User: My target is a thioesterase from Alphaproteobacteria: MTTQPTQGHDGPYPTPIVVTGRSVLPEWIDYNGHMNVAYYGLAFDNAIDQMFDDHIGNGEAYVRAAAQGMFVLQSNMQFLQELRLGQVFSVSFQLIDHDTKRLHFWSEILLDGQVCATQEVLAMHVDLTTKRSAVFPDWLQRRLARLQADHATLARPERLGAKLGIRRGRAPS

The starting design is a 68-residue minibinder: SKFDVFDNPEDPNFDERFDEFLKEFFKEVGAKSLEEVKEAFLKYRKLPSFFFDNPEGGIELIKKELHS

This is the structural model for those sequences.
């Protein structure tokens, strides 16, 4: 198990962490001019991978250098506003909770101050040499503790833990 | 099935079942070297819903990319 990080920093962390300058790519737009919903997932994944490398140190570079990484167990998304070709968006990241092996986090795609999509993720840390879930190395545990403390000042997302369902409480006519 | 671990996230044995799933996943995709395991992991972790909705198709895509 590594005793040193190769990426990221020890905090303080931006609250929330935000990746800016992301563009809606032509490949993401179908021939009818609509953004394919699968590409919302890719937009989240790409920004979160960058954020993990830049701030925490548990992203793609970590997988390659240490043979450890984060495996998504569950991802729940909501789609609130359409994105269009060439629009420049941001992705925010808020750590909700962690334990010795898991992260629970919330991300939003933001355009001009509007939330366009949300993603709630539960992920597990794995060691690729053993092919098993594994506790975080000490340096990562310390960073997650600091990150969770920094992000505890944020409001809990309104849509956290949302369930699918038919909403039957109709407004009065 | 070993791929149904994600159907019951509150299972008190979840970690053990996940570990078994992970070993079987790398075996099924034919990832033998650590570098192959890393590449399969990097590809799979981005498309987990695709894999679980179409496991045969997901395995074949990973094998193709891994051994091409």
């Amino acid at each position: 198990m590594t005793t040193q990080p190769t990426q990221g920093h020890d905090g303080p962390y931006p609250t929330p962490i935000v990746v800016t300058g992301r563009s809606v790519l032509p490949e993401w737009i179908d021939y009818n001019g609509h953004m394919n919903v699968a590409y919302y997932g890719l937009a989240f994944d790409n920004a979160i991978d960058q954020m993990f490398d830049d701030h925490i140190g548990n992203g793609e570079a970590y997988v390659r250098a240490a043979a450890q990484g984060m495996f998504v167990l569950q991802s729940n998304m909501q789609f609130l506003q359409e994105l269009r070709l060439g629009q420049v968006f941001s992705v925010s990241f808020q750590l909700i909770d962690h334990d010795t092996k898991r992260l629970h986090f919330w991300s939003e795609i933001l355009l001009d101050g509007q939330v366009c999509a949300t993603q709630e993720v539960l992920a597990m840390h794995v060691d690729l040499t053993t092919k098993r879930s594994a506790v975080f190395p000490d340096w990562l545990q310390r960073r997650l503790a600091r990150l969770q403390a920094d992000h505890a000042t944020l409001a809990r997302p309104e849509r956290l833990g949302a369930k699918l369902g038919i909403r039957r409480g109709r407004a009065p006519s | 099935s070993k791929f149904d671990v994600f159907d019951n996230p509150e299972d008190p044995n979840f970690d053990e079942r996940f570990d078994e799933f992970l070993k079987e996943f790398f075996k099924e995709v034919g990832a033998k070297s650590l570098e192959e395991v890393k590449e399969a992991f990097l590809k799979y972790r981005k498309l987990p819903s695709f894999f679980f909705d179409n496991p045969e198709g997901g395995i074949e895509l990973i094998k193709k990319e891994l051994h091409s």

How does it sit?

Expert: All structures and binding outcomes here are computed, not measured. Binder F18, L22 and F41 lie against target strands carrying F71 and V126, while binder K38 and L42 meet a target helix at V63 and R64. Binder D15 forms salt bridges with target K101 and R102, and binder D19 with target R132. Each step builds on the reference, the best design so far, and is compared with it.

User: Predict the direction in which F6L and L22G shift affinity.

Expert: Downward; predicted affinity drops. In helix 2, L22 covers target F71, V126, K131 and R132, whereas glycine only grazes K131. In helix 1, L6 loses target L73. Both edits remove nonpolar surface, and glycine may also loosen its helix.

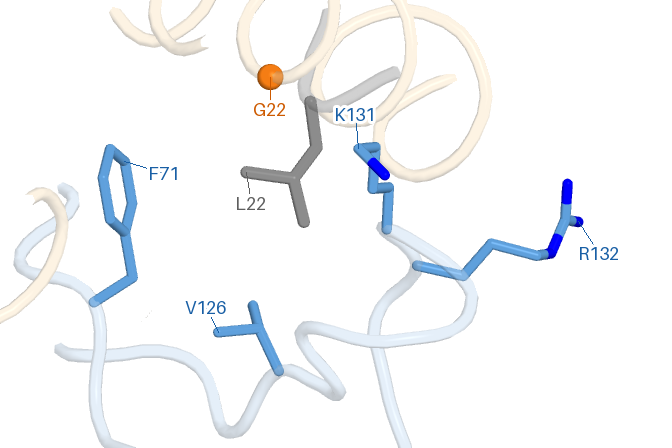
L22G, with the old side chain gray, the new residue orange, and target F71, V126, K131 and R132 blue. Each close-up shows one of several predicted models, with close polar atoms joined by dashes; some don't hold up in repeat predictions, and the text doesn't count them.

User: Tell me if D15Y with F41W compromises binding.

Expert: Yes, predicted binding is compromised. Y15 trades the salt bridges to target K101 and R102 for contact with M124. In helix 3, W41 reaches the same target residues as phenylalanine. Lost charge pairing or added bulk could be responsible.

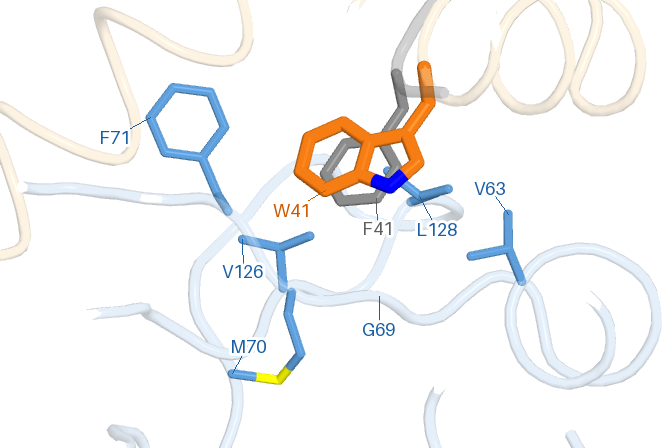
F41W beside target V63, G69, M70, F71, V126 and L128.

User: Which direction does binding move with F18L and K46F?

Expert: Downward, as modelled. The smaller L18 in helix 2 keeps target L73 and M124 but loses F71, V126 and S133. F46 gives up a salt bridge with target D49 to lie against D45, D49 and V72, an acidic setting that probably suits lysine better.

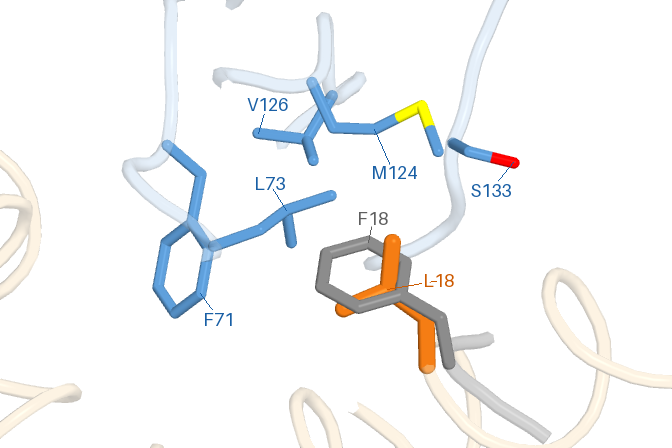
F18L beside target F71, L73, M124, V126 and S133.

User: F21L with F41Y: keep or toss, binding-wise?

Expert: Either. Predicted binding is about the same, so the reference stays. L21 lets go of target F71, while Y41 loses target V126 but hydrogen-bonds to the backbone of M70. The gains and losses may cancel.

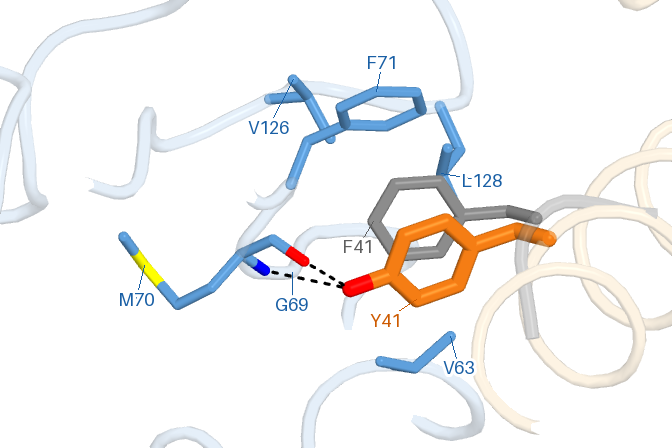
F41Y with target V63, G69, M70, F71, V126 and L128.

User: Predict how P9L and Y44F shift affinity.

Expert: Upward; computed affinity rises, and this becomes the reference. The binder's loop proline has no lasting target contact, but L9 reaches target Q74. F44 sheds a hydroxyl and stays against target F71. Extra loop contact or a less polar ring could explain the gain.

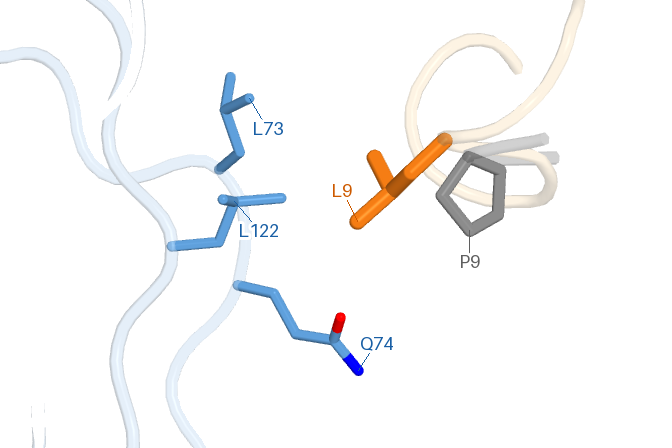
P9L near target L73, Q74 and L122.

User: Do F6Y and F14W compromise binding?

Expert: Yes, it is predicted to weaken. Y6 moves from target F71 and L73 to Q74, which binder L9 no longer touches. W14 keeps target L73 and M124. The new hydroxyl may fit poorly on the nonpolar patch, though the larger tryptophan could also contribute.

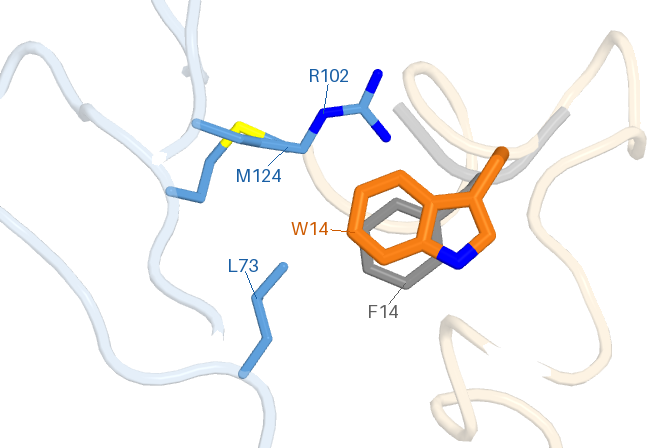
F14W near target L73, R102 and M124.

User: Which way does binding move with F21N and L42S?

Expert: Downward, in the prediction. N21 loses target F71, and S42 merely brushes target E60 and V63, where leucine rests against both and R64. Smaller, polar side chains probably leave these surfaces less well covered.

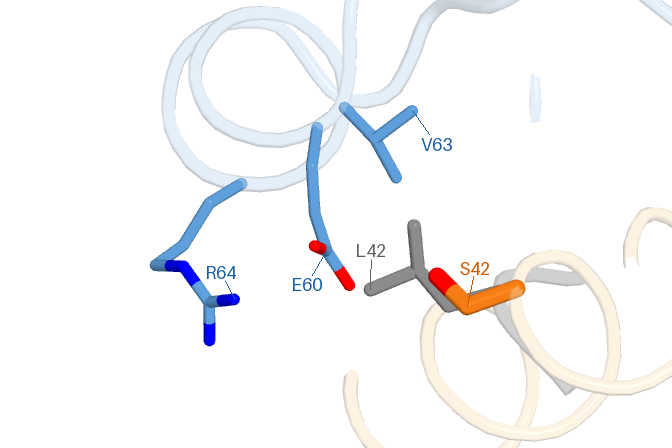
L42S beside target E60, V63 and R64.

User: F6Y with F26M: keep or toss?

Expert: Toss; predicted binding is far worse. In the reference, F6 touches target F71 and L73, and F26 in helix 2 touches target L128 and K131. The variant cannot be placed reliably on the target, so its contacts offer no explanation.

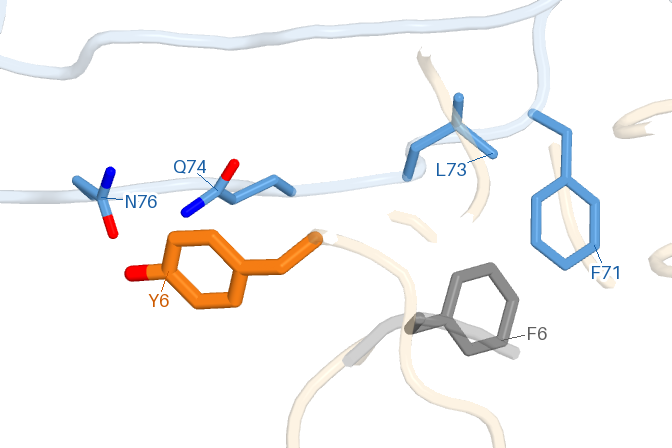
F6Y, with the variant overlaid on the reference's pose, near target F71, L73, Q74 and N76.

User: Predict the affinity shift with L9K and F18Y.

Expert: Sharply downward, as computed. K9 keeps target Q74 and adds L73, and Y18 retains all of phenylalanine's partners, so these contacts don't explain so large a drop. Placing a charge and a hydroxyl against nonpolar surface may be costly.

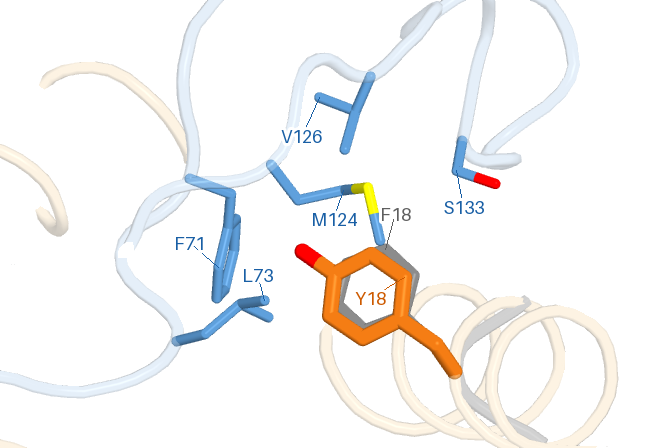
F18Y with target F71, L73, M124, V126 and S133.

User: Tell me if D19N with P48A compromises binding.

Expert: No, predicted binding is about level, and the reference stays. N19 loses the salt bridge to target R132 but still touches it and hydrogen-bonds to the backbone of S133. A48 keeps target V72 and loses D45. New contacts elsewhere, including a hydrogen bond from binder S49 to target Q119, may compensate.

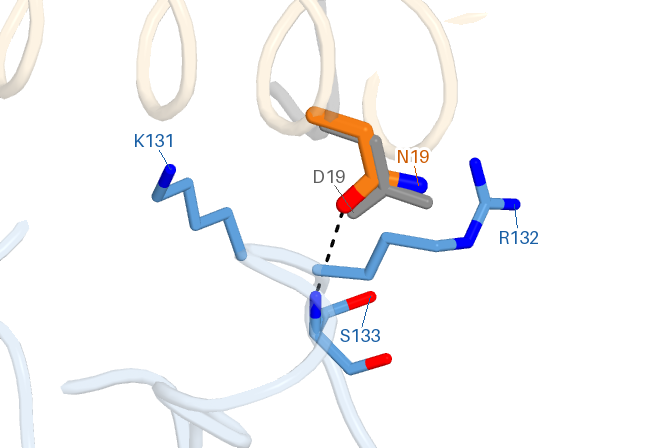
D19N beside target K131, R132 and S133.

User: Which direction does binding move with P48Y and S49Y?

Expert: Upward, as predicted, making this the reference. In helix 3, Y48 keeps target D45 and V72, adds S75 and hydrogen-bonds to Q119. Y49 settles against target G41 and M77, which serine hardly reaches. The larger side chains plausibly extend the interface.

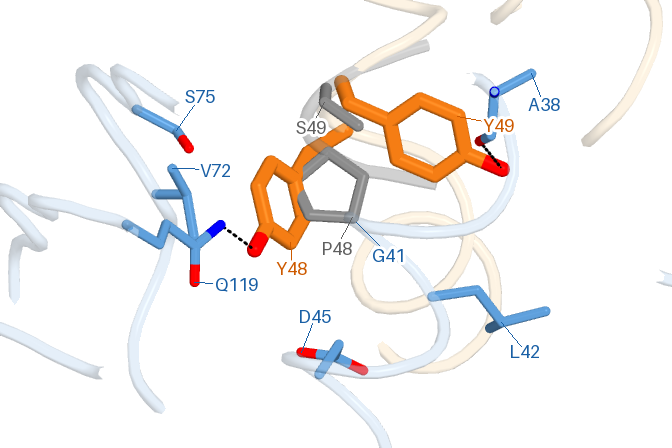
P48Y and S49Y among target A38, G41, L42, D45, V72, S75 and Q119.

User: F41L with Y49S: keep or toss?

Expert: Keep; modelled binding improves, and the reference takes both edits. L41 holds target V63, G69, F71 and L128 but releases M70 and V126, while S49 only skims target S75 and M77. Elsewhere, binder F25, L34 and K38 gain target F71, T129 and L128, respectively. Leucine may let its neighbours settle closer, and tyrosine at 49 appears dispensable.

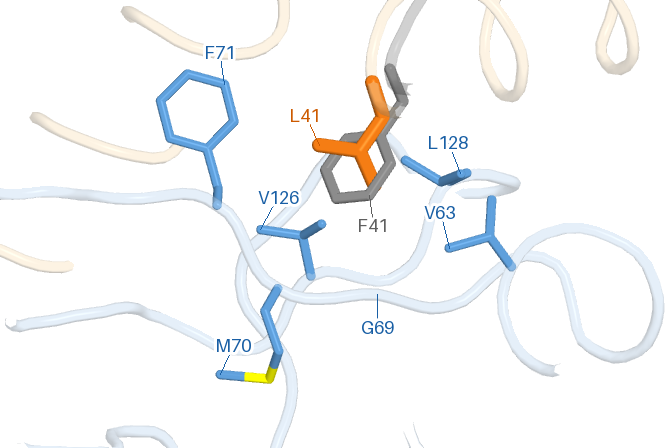
F41L beside target V63, G69, M70, F71, V126 and L128.

User: Predict where K23D and V37A take affinity.

Expert: In neither direction; expected affinity is about unchanged, so the reference stands. D23 removes a positive charge near target R132, while A37 retains little of valine's contact with target L128. Less repulsion may offset looser packing.

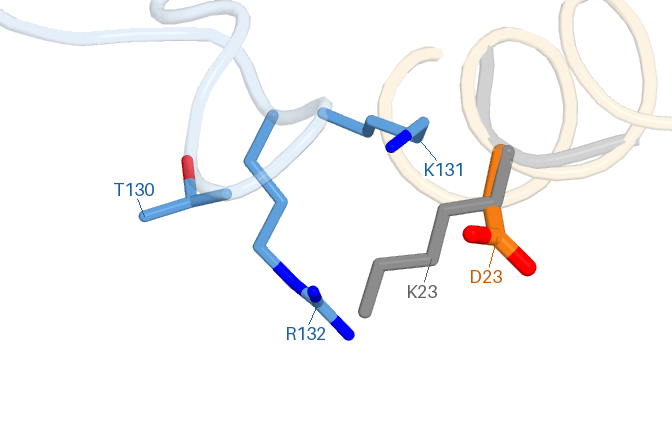
K23D near target T130, K131 and R132.

User: Does K38A with L41F compromise binding?

Expert: Yes, severely, in the prediction. K38 lies along target V63, R64, A67 and L128 and hydrogen-bonds to the backbone of R64; alanine loses nearly all of that. F41 regains target M70 and V126, but binder F25 loses target F71. Since earlier references carry F41, K38A is the likelier main cause, though it isn't tested alone.

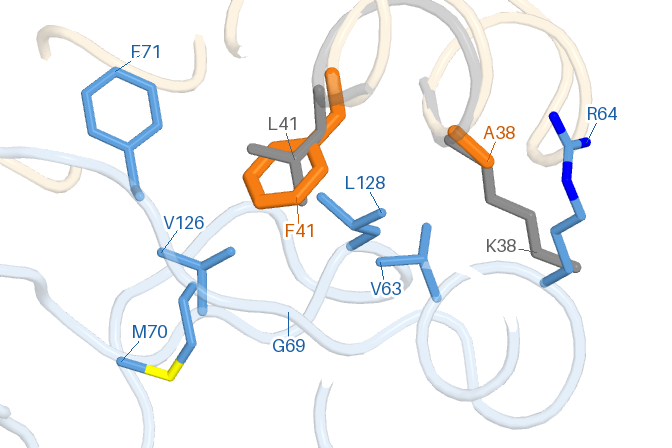
K38A and L41F among target V63, R64, G69, M70, F71, V126 and L128.

User: Which way does binding move with F18W and V37E?

Expert: Steeply downward, as modelled. W18 touches the same residues as phenylalanine, but binder D15 loses its salt bridges to target K101 and R102. E37 exchanges contact with target L128 for a salt bridge to K131. The bulkier ring may displace helix 2, and the new charge pair may not repay the lost nonpolar contact.

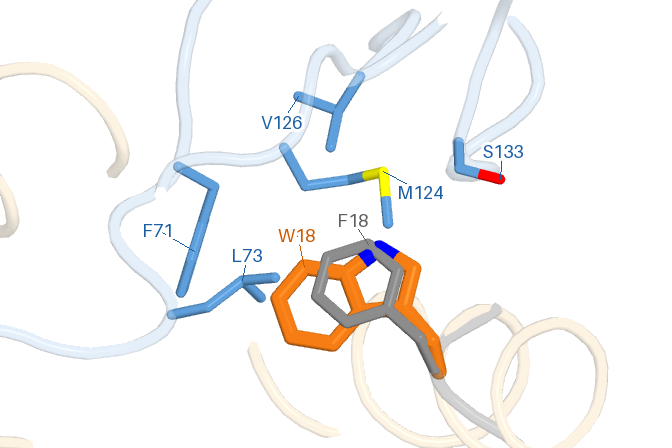
F18W against target F71, L73, M124, V126 and S133.

User: Which design is best overall?

Expert: The one carrying P9L, F41L, Y44F and P48Y, with a confidently modelled interface and far better predicted binding than the start: SKFDVFDNLEDPNFDERFDEFLKEFFKEVGAKSLEEVKEALLKFRKLYSFFFDNPEGGIELIKKELHS

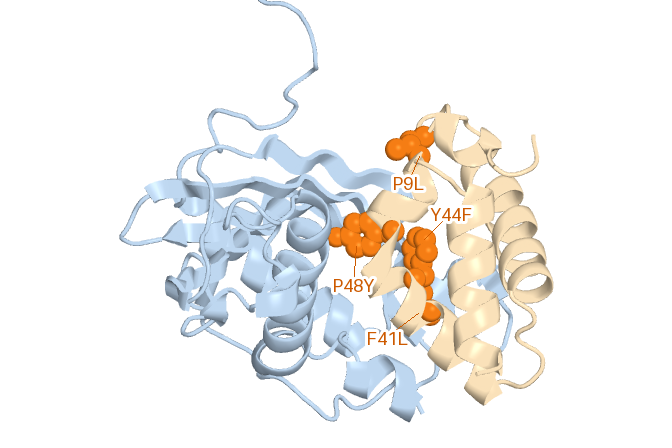
The final complex, with the target pale blue, the binder pale orange and side chains that differ from the start as orange spheres.

User: What does this target want from a binder?

Expert: The edits come in pairs, so single-position preferences are inferences. The predictions favor nonpolar cover over target F71, L73, M124, V126 and L128, supplied by binder F6, F14, F18, L22 and F26. Phenylalanine looks best at 18, where variants with leucine, tyrosine or tryptophan all fare worse.

Around target V63 and R64, they favor the long binder K38 with its hydrogen bond to the target backbone, and leucines at 41 and 42. Binder L9, F44 and the hydrogen-bonding Y48 accompany gains. Binder D15 pairs with basic target residues, while the charges at binder 19 and 23 seem more negotiable.

The predictions argue against shrinking binder 22, 38 or 42 to very small residues, adding hydroxyls at 6 or 18, and swapping interface phenylalanines for tryptophan. A side chain's fit appears to matter more than how many target residues it touches.